The target is 6-carboxytetrahydropterin synthase from Clostridium.

Target sequence: MNCNYKFKFYLNGRHSTTIGGKEQPMHPHTWELVLSVKSKSRELIKFKEFEQNVRNYLLEFEEKTFNSLDKFKESSCSTECVGIIIFKELKGYLDDKNILLEKIEISENPTRTFIIEN

Starting minibinder sequence: GEKERLMKEADELMKELRGLELKSELLKHARKNAESEFKKAGVDKDEKDLEYLIAYAKDILEQYKEEQQ

Computed backbone of the complex, before any changes:
């Protein structure tokens, strides 16, 4: 039997993107992040601790202007790029805590979801 | 002037958002964020901040209309 957990988080940030060479206006966005995880050990995930660790990581983004963050100096701030950067960083951070991050689902609206998985 | 027009438009949009019955948790969080941004702008509002808020509120309304279809 293979058991996984899904955890939802909401992230508020600001970004602007470029379309057809034209910079779009800076605007706020709320992203839904769904993390699919499993323990790398025989121990069960400590839910409160896990949620707090993820929330602490997300403070680097919360209510920030993403275009000004060093993480996005060499990449765009599109929802897809935001998701990819978060996946890579969280995977490393959670590996240190014996938690395997298998998937992130990031949504900027209720009808479209971008999925990053191993 | 322009600032007063933008403030009136923002206020009307926020009233409309407040009255919506949102089903999506994402949109509920987005409305809460928009309300917070509107309150922060209440002390001394820049025209750019008001344009920013107006665009955000309109985006939430558009997403709501899509959800209803």

Every structure and every effect on binding described here is predicted by computation rather than measured.

Round 1 makes the replacements L26A+E37D in the binder's second helix. L26 rests against the target's E32, S107 and N109, while E37 only grazes the target's R14. What comes of shortening both?

Prediction: The variant is a much poorer predicted binder, with no reliable placement on the target. Alanine probably leaves empty the space that leucine filled, though E37D may share the blame.

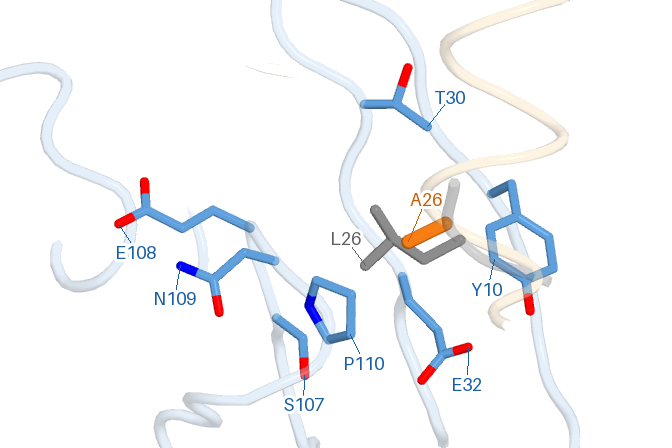
L26A, overlaid on the earlier pose near the target's Y10, T30, E32 and S107 to P110, with the old side chain gray, the new one orange and target residues blue. Here and below, any dashes link polar atoms that lie close in one sampled model; some don't hold up in repeat predictions, and the text doesn't count them.

Round 2 returns to the starting design with H29F+K40T. The binder's H29 leans on the target's Y10, and K40 lies just within reach of the target's E63. How do phenylalanine and threonine fare?

Prediction: They are predicted to destabilize the complex severely, and no convincing pose emerges. Phenylalanine lacks histidine's polar nitrogens and threonine lacks lysine's charge; either loss could matter.

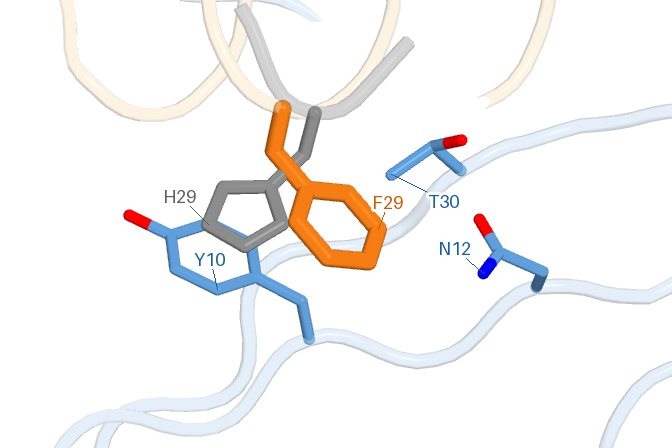
H29F beside the target's Y10, N12 and T30.

Round 3 tries Y52E+Y56F in the third helix. Y52 lies against the target's R14, M26 and P28, while Y56 touches P28 and hydrogen-bonds to T30. What happens when both tyrosines go?

Prediction: This is a better predicted binder, and it becomes the running best. E52 forms a salt bridge with the target's R14, and F56 sits against the target's P28 and H29. The binder's L26 also gains contact with the target's T30, W31 and P110. Charge pairing and a closer nonpolar fit are both plausible causes, but their shares cannot be separated.

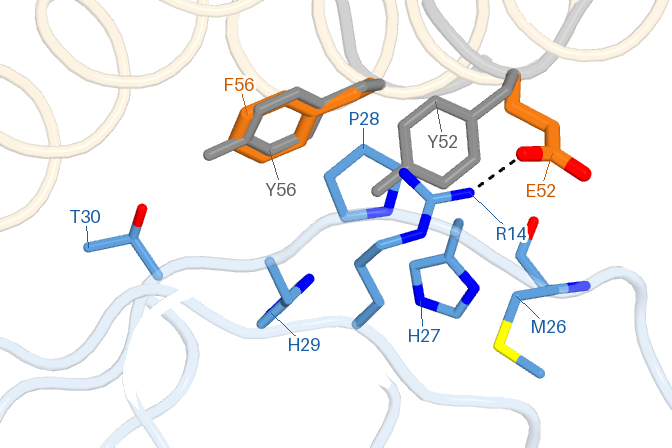
Y52E+Y56F among the target's R14 and M26 to T30.

Round 4 adds L27E+A30D to the new running best. The binder's L27 meets the target's P110, and A30 brushes the target's T30. How does the interface respond to two acidic side chains?

Prediction: The complex is predicted to be far less stable, and the binder's position becomes uncertain. Carboxylates are costly to strip of water, and neither proline nor threonine offers a compensating charge, which may explain the loss.

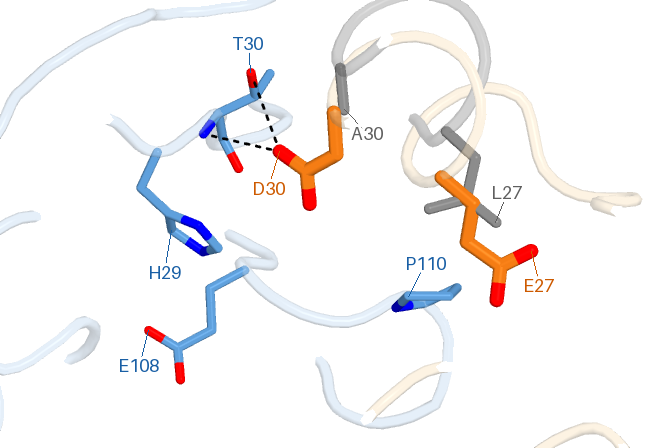
L27E+A30D near the target's H29, T30, E108 and P110.

Round 5 tests D11R in the first helix, where the aspartate has no lasting contact with the target. Does reversing its charge matter?

Prediction: Predicted binding is essentially unchanged, so the running best stays. R11 also remains clear of the target, which probably explains the indifference. A contact between the binder's L26 and the target's E108 disappears without evident cost.

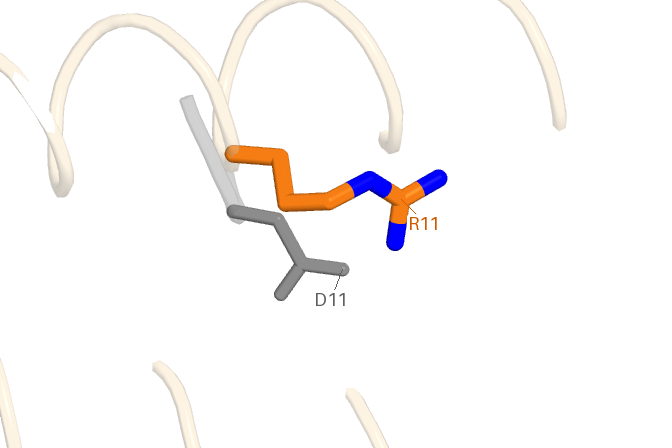
D11R, with no target residue close enough to be drawn.

Round 6 combines A30F+E37D. The binder's A30 is in faint contact with the target's T30, and E37 sits near the like-charged target residue E63. What do a larger side chain at the first position and a shorter one at the second bring?

Prediction: They give a far poorer predicted binder that finds no dependable pose. The phenyl ring may be too bulky for the space beside T30. However, E37D also appeared in round 1 and could contribute to both losses.

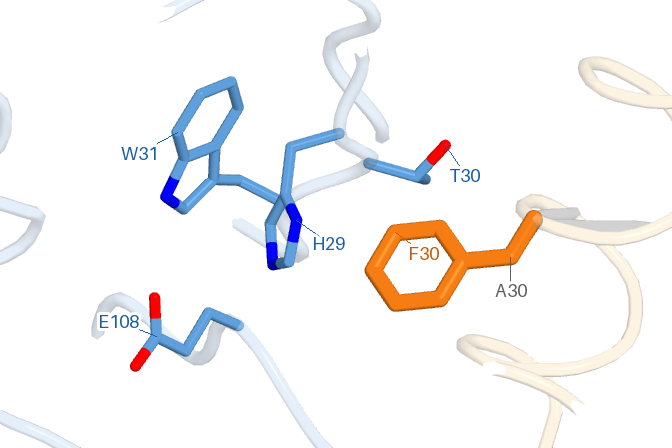
A30F, overlaid on the earlier pose near the target's H29, T30, W31 and E108.

Round 7 brings E25A+E52L. The binder's E25 skims the target's Y10, and E52 holds the salt bridge to the target's R14. What follows when both turn nonpolar?

Prediction: The pair is predicted to destabilize the complex and is set aside. A25 still skims Y10, whereas L52 settles against the target's M26 and cannot pair with R14. The change at 52 looks the likelier cause, although it is not tested alone here.

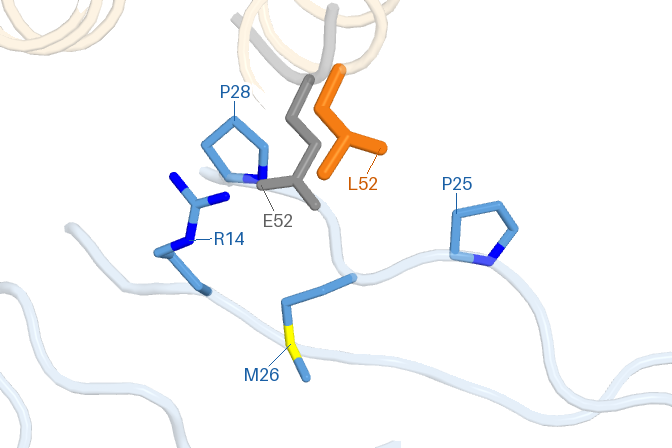
E52L with the target's R14, P25, M26 and P28.

Round 8 makes S24I+H29S. The binder's S24, in the loop before the second helix, touches the target's P110, and H29 lies against the target's Y10. How does this redistribution of bulk play out?

Prediction: A much poorer predicted binder results, with no trustworthy docking arrangement. Serine may be too small to cover Y10, or branched isoleucine may disturb the loop.

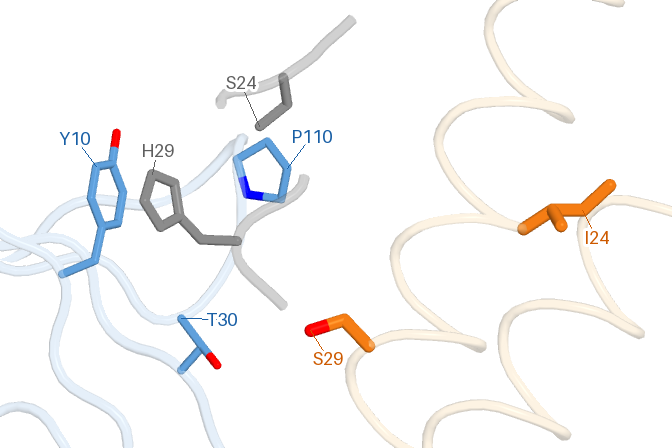
S24I+H29S, overlaid on the earlier pose near the target's Y10, T30 and P110.

Round 9 makes the single replacement L27I, where the binder's leucine contacts the target's P110. Does the branching of this side chain make a difference?

Prediction: The modelled complex is about as stable as before, and the leucine is retained. I27 keeps the contact with P110, suggesting that either nonpolar shape suits the proline ring. The binder's L26 again loses touch with the target's E108.

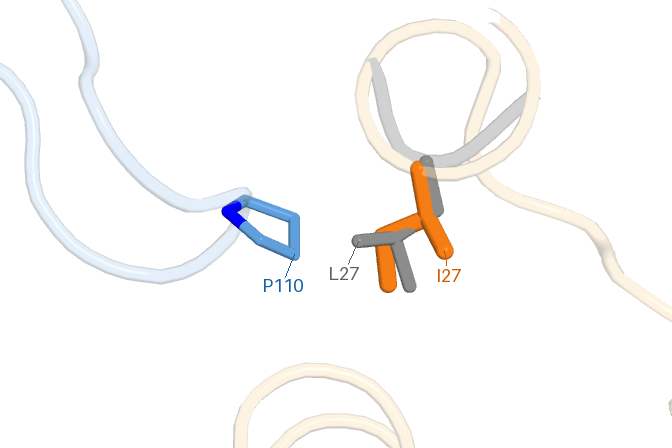
L27I next to the target's P110.

Round 10 pairs E52S+Q63L in the third helix. E52 is the partner of the target's R14, and Q63 rests on the target's N109. What is the net effect of a serine and a leucine?

Prediction: The variant is neither a better nor a poorer predicted binder, and it is not kept. S52 touches the target's H27, and L63 covers N109 and P110. The binder's N33 shifts its hydrogen bond from the target's N12 to the backbone of the target's H29, while binder residues L26 and E67 lose contact with W31 and P110, respectively. The salt bridge is evidently dispensable in this combination, perhaps because L63 compensates or because a small polar residue is acceptable at 52.

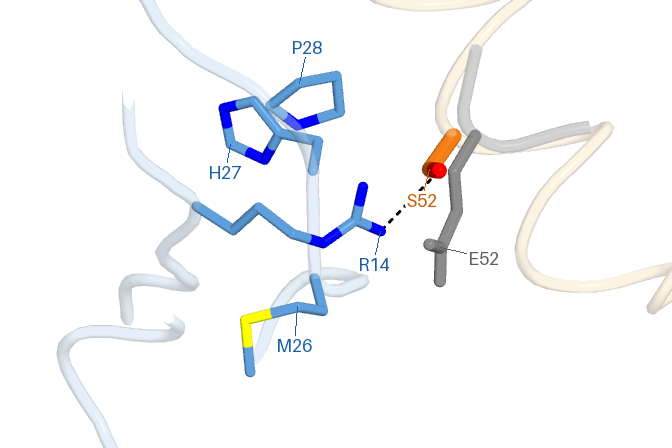
E52S with the target's R14, M26, H27 and P28.

Round 11 tests E52F by itself. How does an aromatic ring compare with the glutamate that pairs with the target's R14?

Prediction: Phenylalanine makes a poorer predicted binder, so E52 stays. F52 lies on the target's P25 and M26, the binder's N33 switches partners as in round 10, and its E67 leaves the target's P110. Taken with the leucine and serine variants, this suggests that nonpolar bulk beside R14 is a poor exchange for the salt bridge.

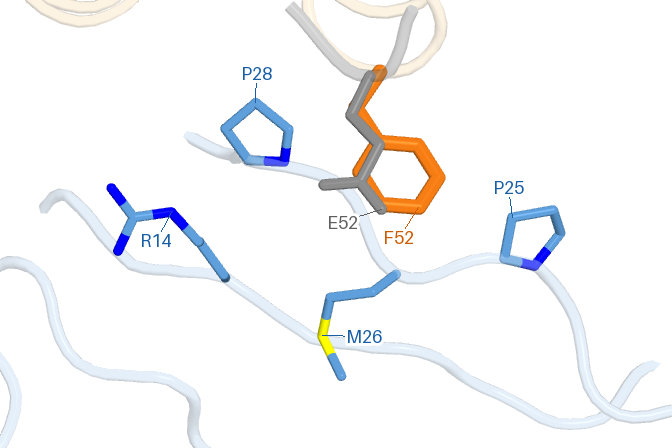
E52F with the target's R14, P25, M26 and P28.

Round 12 introduces L26N. In the running best, this leucine nestles among the target's Y10, T30, W31 and S107 to P110. What does a polar side chain of similar size do there?

Prediction: It is predicted to destabilize the complex and is dropped. The binder adopts a different pose, with N26 against the target's F7 and F47. An amide probably cannot reproduce leucine's nonpolar fit at the original site, in keeping with the loss seen when alanine was tried in round 1.

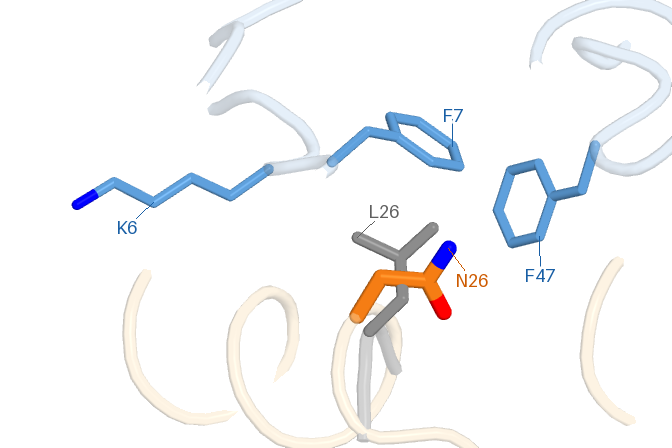
L26N in a superposition of the two designs, with the target's K6, F7 and F47.

Round 13 tries A55Y in the third helix, where the alanine makes no consistent contact with the target. What does a large aromatic side chain change?

Prediction: The variant is a far better predicted binder and takes over as the running best. Y55 reaches the target's P25 and H27. Aromatic rings sit well against proline and histidine, so this added surface probably accounts for the gain. It comes even though the binder's S24 and L26 lose contact with the target's P110 and E108, respectively.

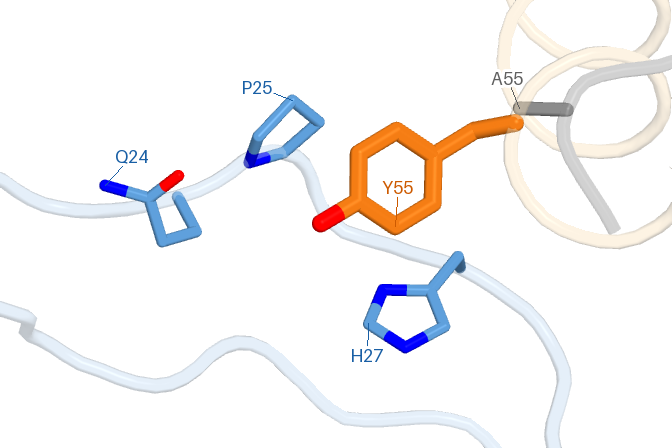
A55Y alongside the target's Q24, P25 and H27.

Round 14 builds on that design with H29V+E66Q. The binder's H29 contacts the target's Y10, and E66 forms a salt bridge with the target's R112. How do valine and glutamine serve in their place?

Prediction: Together they are predicted to destabilize the complex, and neither is carried forward. V29 touches the target's Y10 and T30, while Q66 only brushes T111 and R112. The binder's S24 and E25 gain contact with the target's P110 and Y10, apparently without making up the difference. The lost charge pair, the lost histidine ring or both could be responsible.

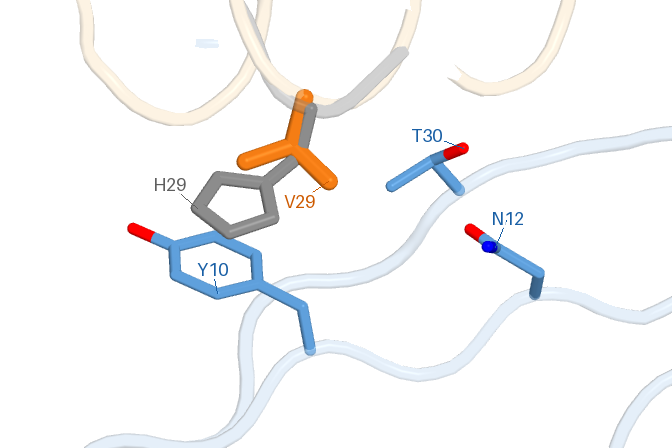
H29V with the target's Y10, N12 and T30.

Round 15 makes S36R in the second helix, where the serine has no regular partner on the target. What is the effect of a long, positively charged side chain?

Prediction: Expected binding stays about level, and the running best stands. R36 forms a salt bridge with the target's E63, and the binder's E37 no longer sits close to that like charge. Both changes look helpful, so the contacts do not explain the flat result; an exposed salt bridge may simply be worth little.

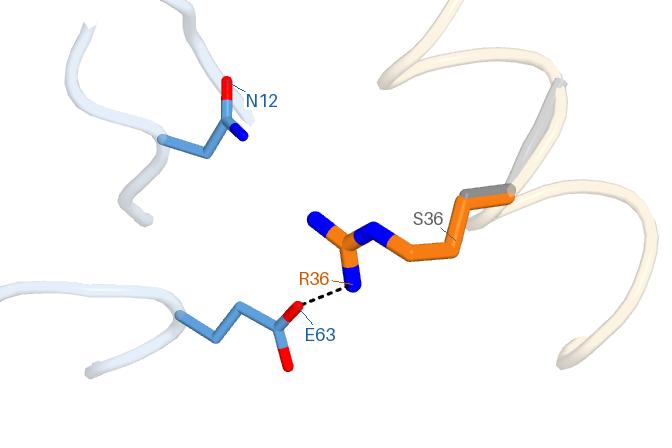
S36R near the target's N12 and E63.

Round 16 tests L20A in the loop after the first helix. This leucine has no persistent contact with the target, so what happens when it is trimmed?

Prediction: The result is a poorer predicted binder, and L20 is kept. A20 does not engage the target either, but the binder's Q63 loses its hydrogen bond to the backbone of the target's E108, while S24 regains contact with P110. The effect seems indirect: L20 may help hold the binder's loop and helices in position.

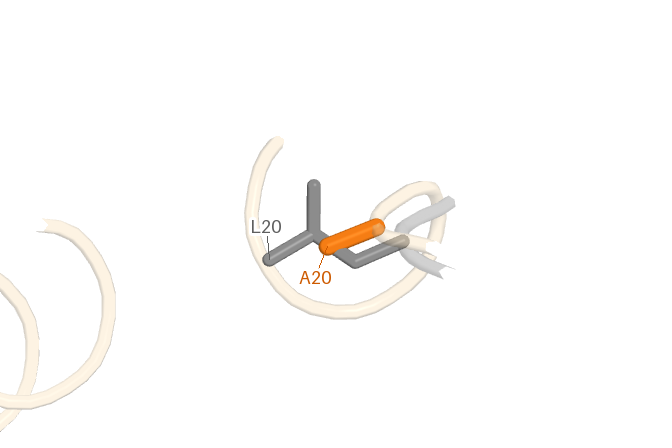
L20A, with no target residue near enough to be shown.

The best design overall is the one from round 13, carrying Y52E+A55Y+Y56F. It is a far better predicted binder than the starting design, and its interface is modelled with confidence.

Final sequence: GEKERLMKEADELMKELRGLELKSELLKHARKNAESEFKKAGVDKDEKDLEELIYFAKDILEQYKEEQQ

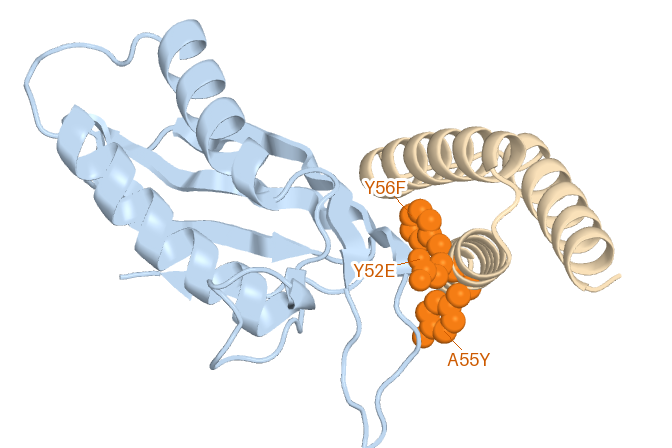
The whole final complex, with the target pale blue, the binder pale orange and the side chains that differ from the start as orange spheres.

Against this target, the predictions favor nonpolar side chains on two patches. On one, the binder's L26 fits among the target's Y10, T30, W31, S107, N109 and P110, with leucine or isoleucine at binder position 27 covering P110. On the other, the binder's Y55 meets the target's P25 and H27, and F56 meets the target's P28 and H29. Tyrosine at 55 is the clearest gain from a single replacement.

Around these patches, the favored design uses polar partners: binder E37 and E52 for the target's R14, K40 for E63, and E66 for R112. The binder's N33 hydrogen-bonds to the target's N12 and T30, and its Q63 to the backbone of E108. Extra charge pairs do not necessarily help, as S36R shows.

The predictions argue against a polar residue at binder position 26, nonpolar bulk at 52, and trimming L20. On the less direct evidence of paired replacements, they also favor keeping the binder's H29 and a small A30, and avoiding alanine at 26, acidic residues at 27 and 30, and a shortened E37.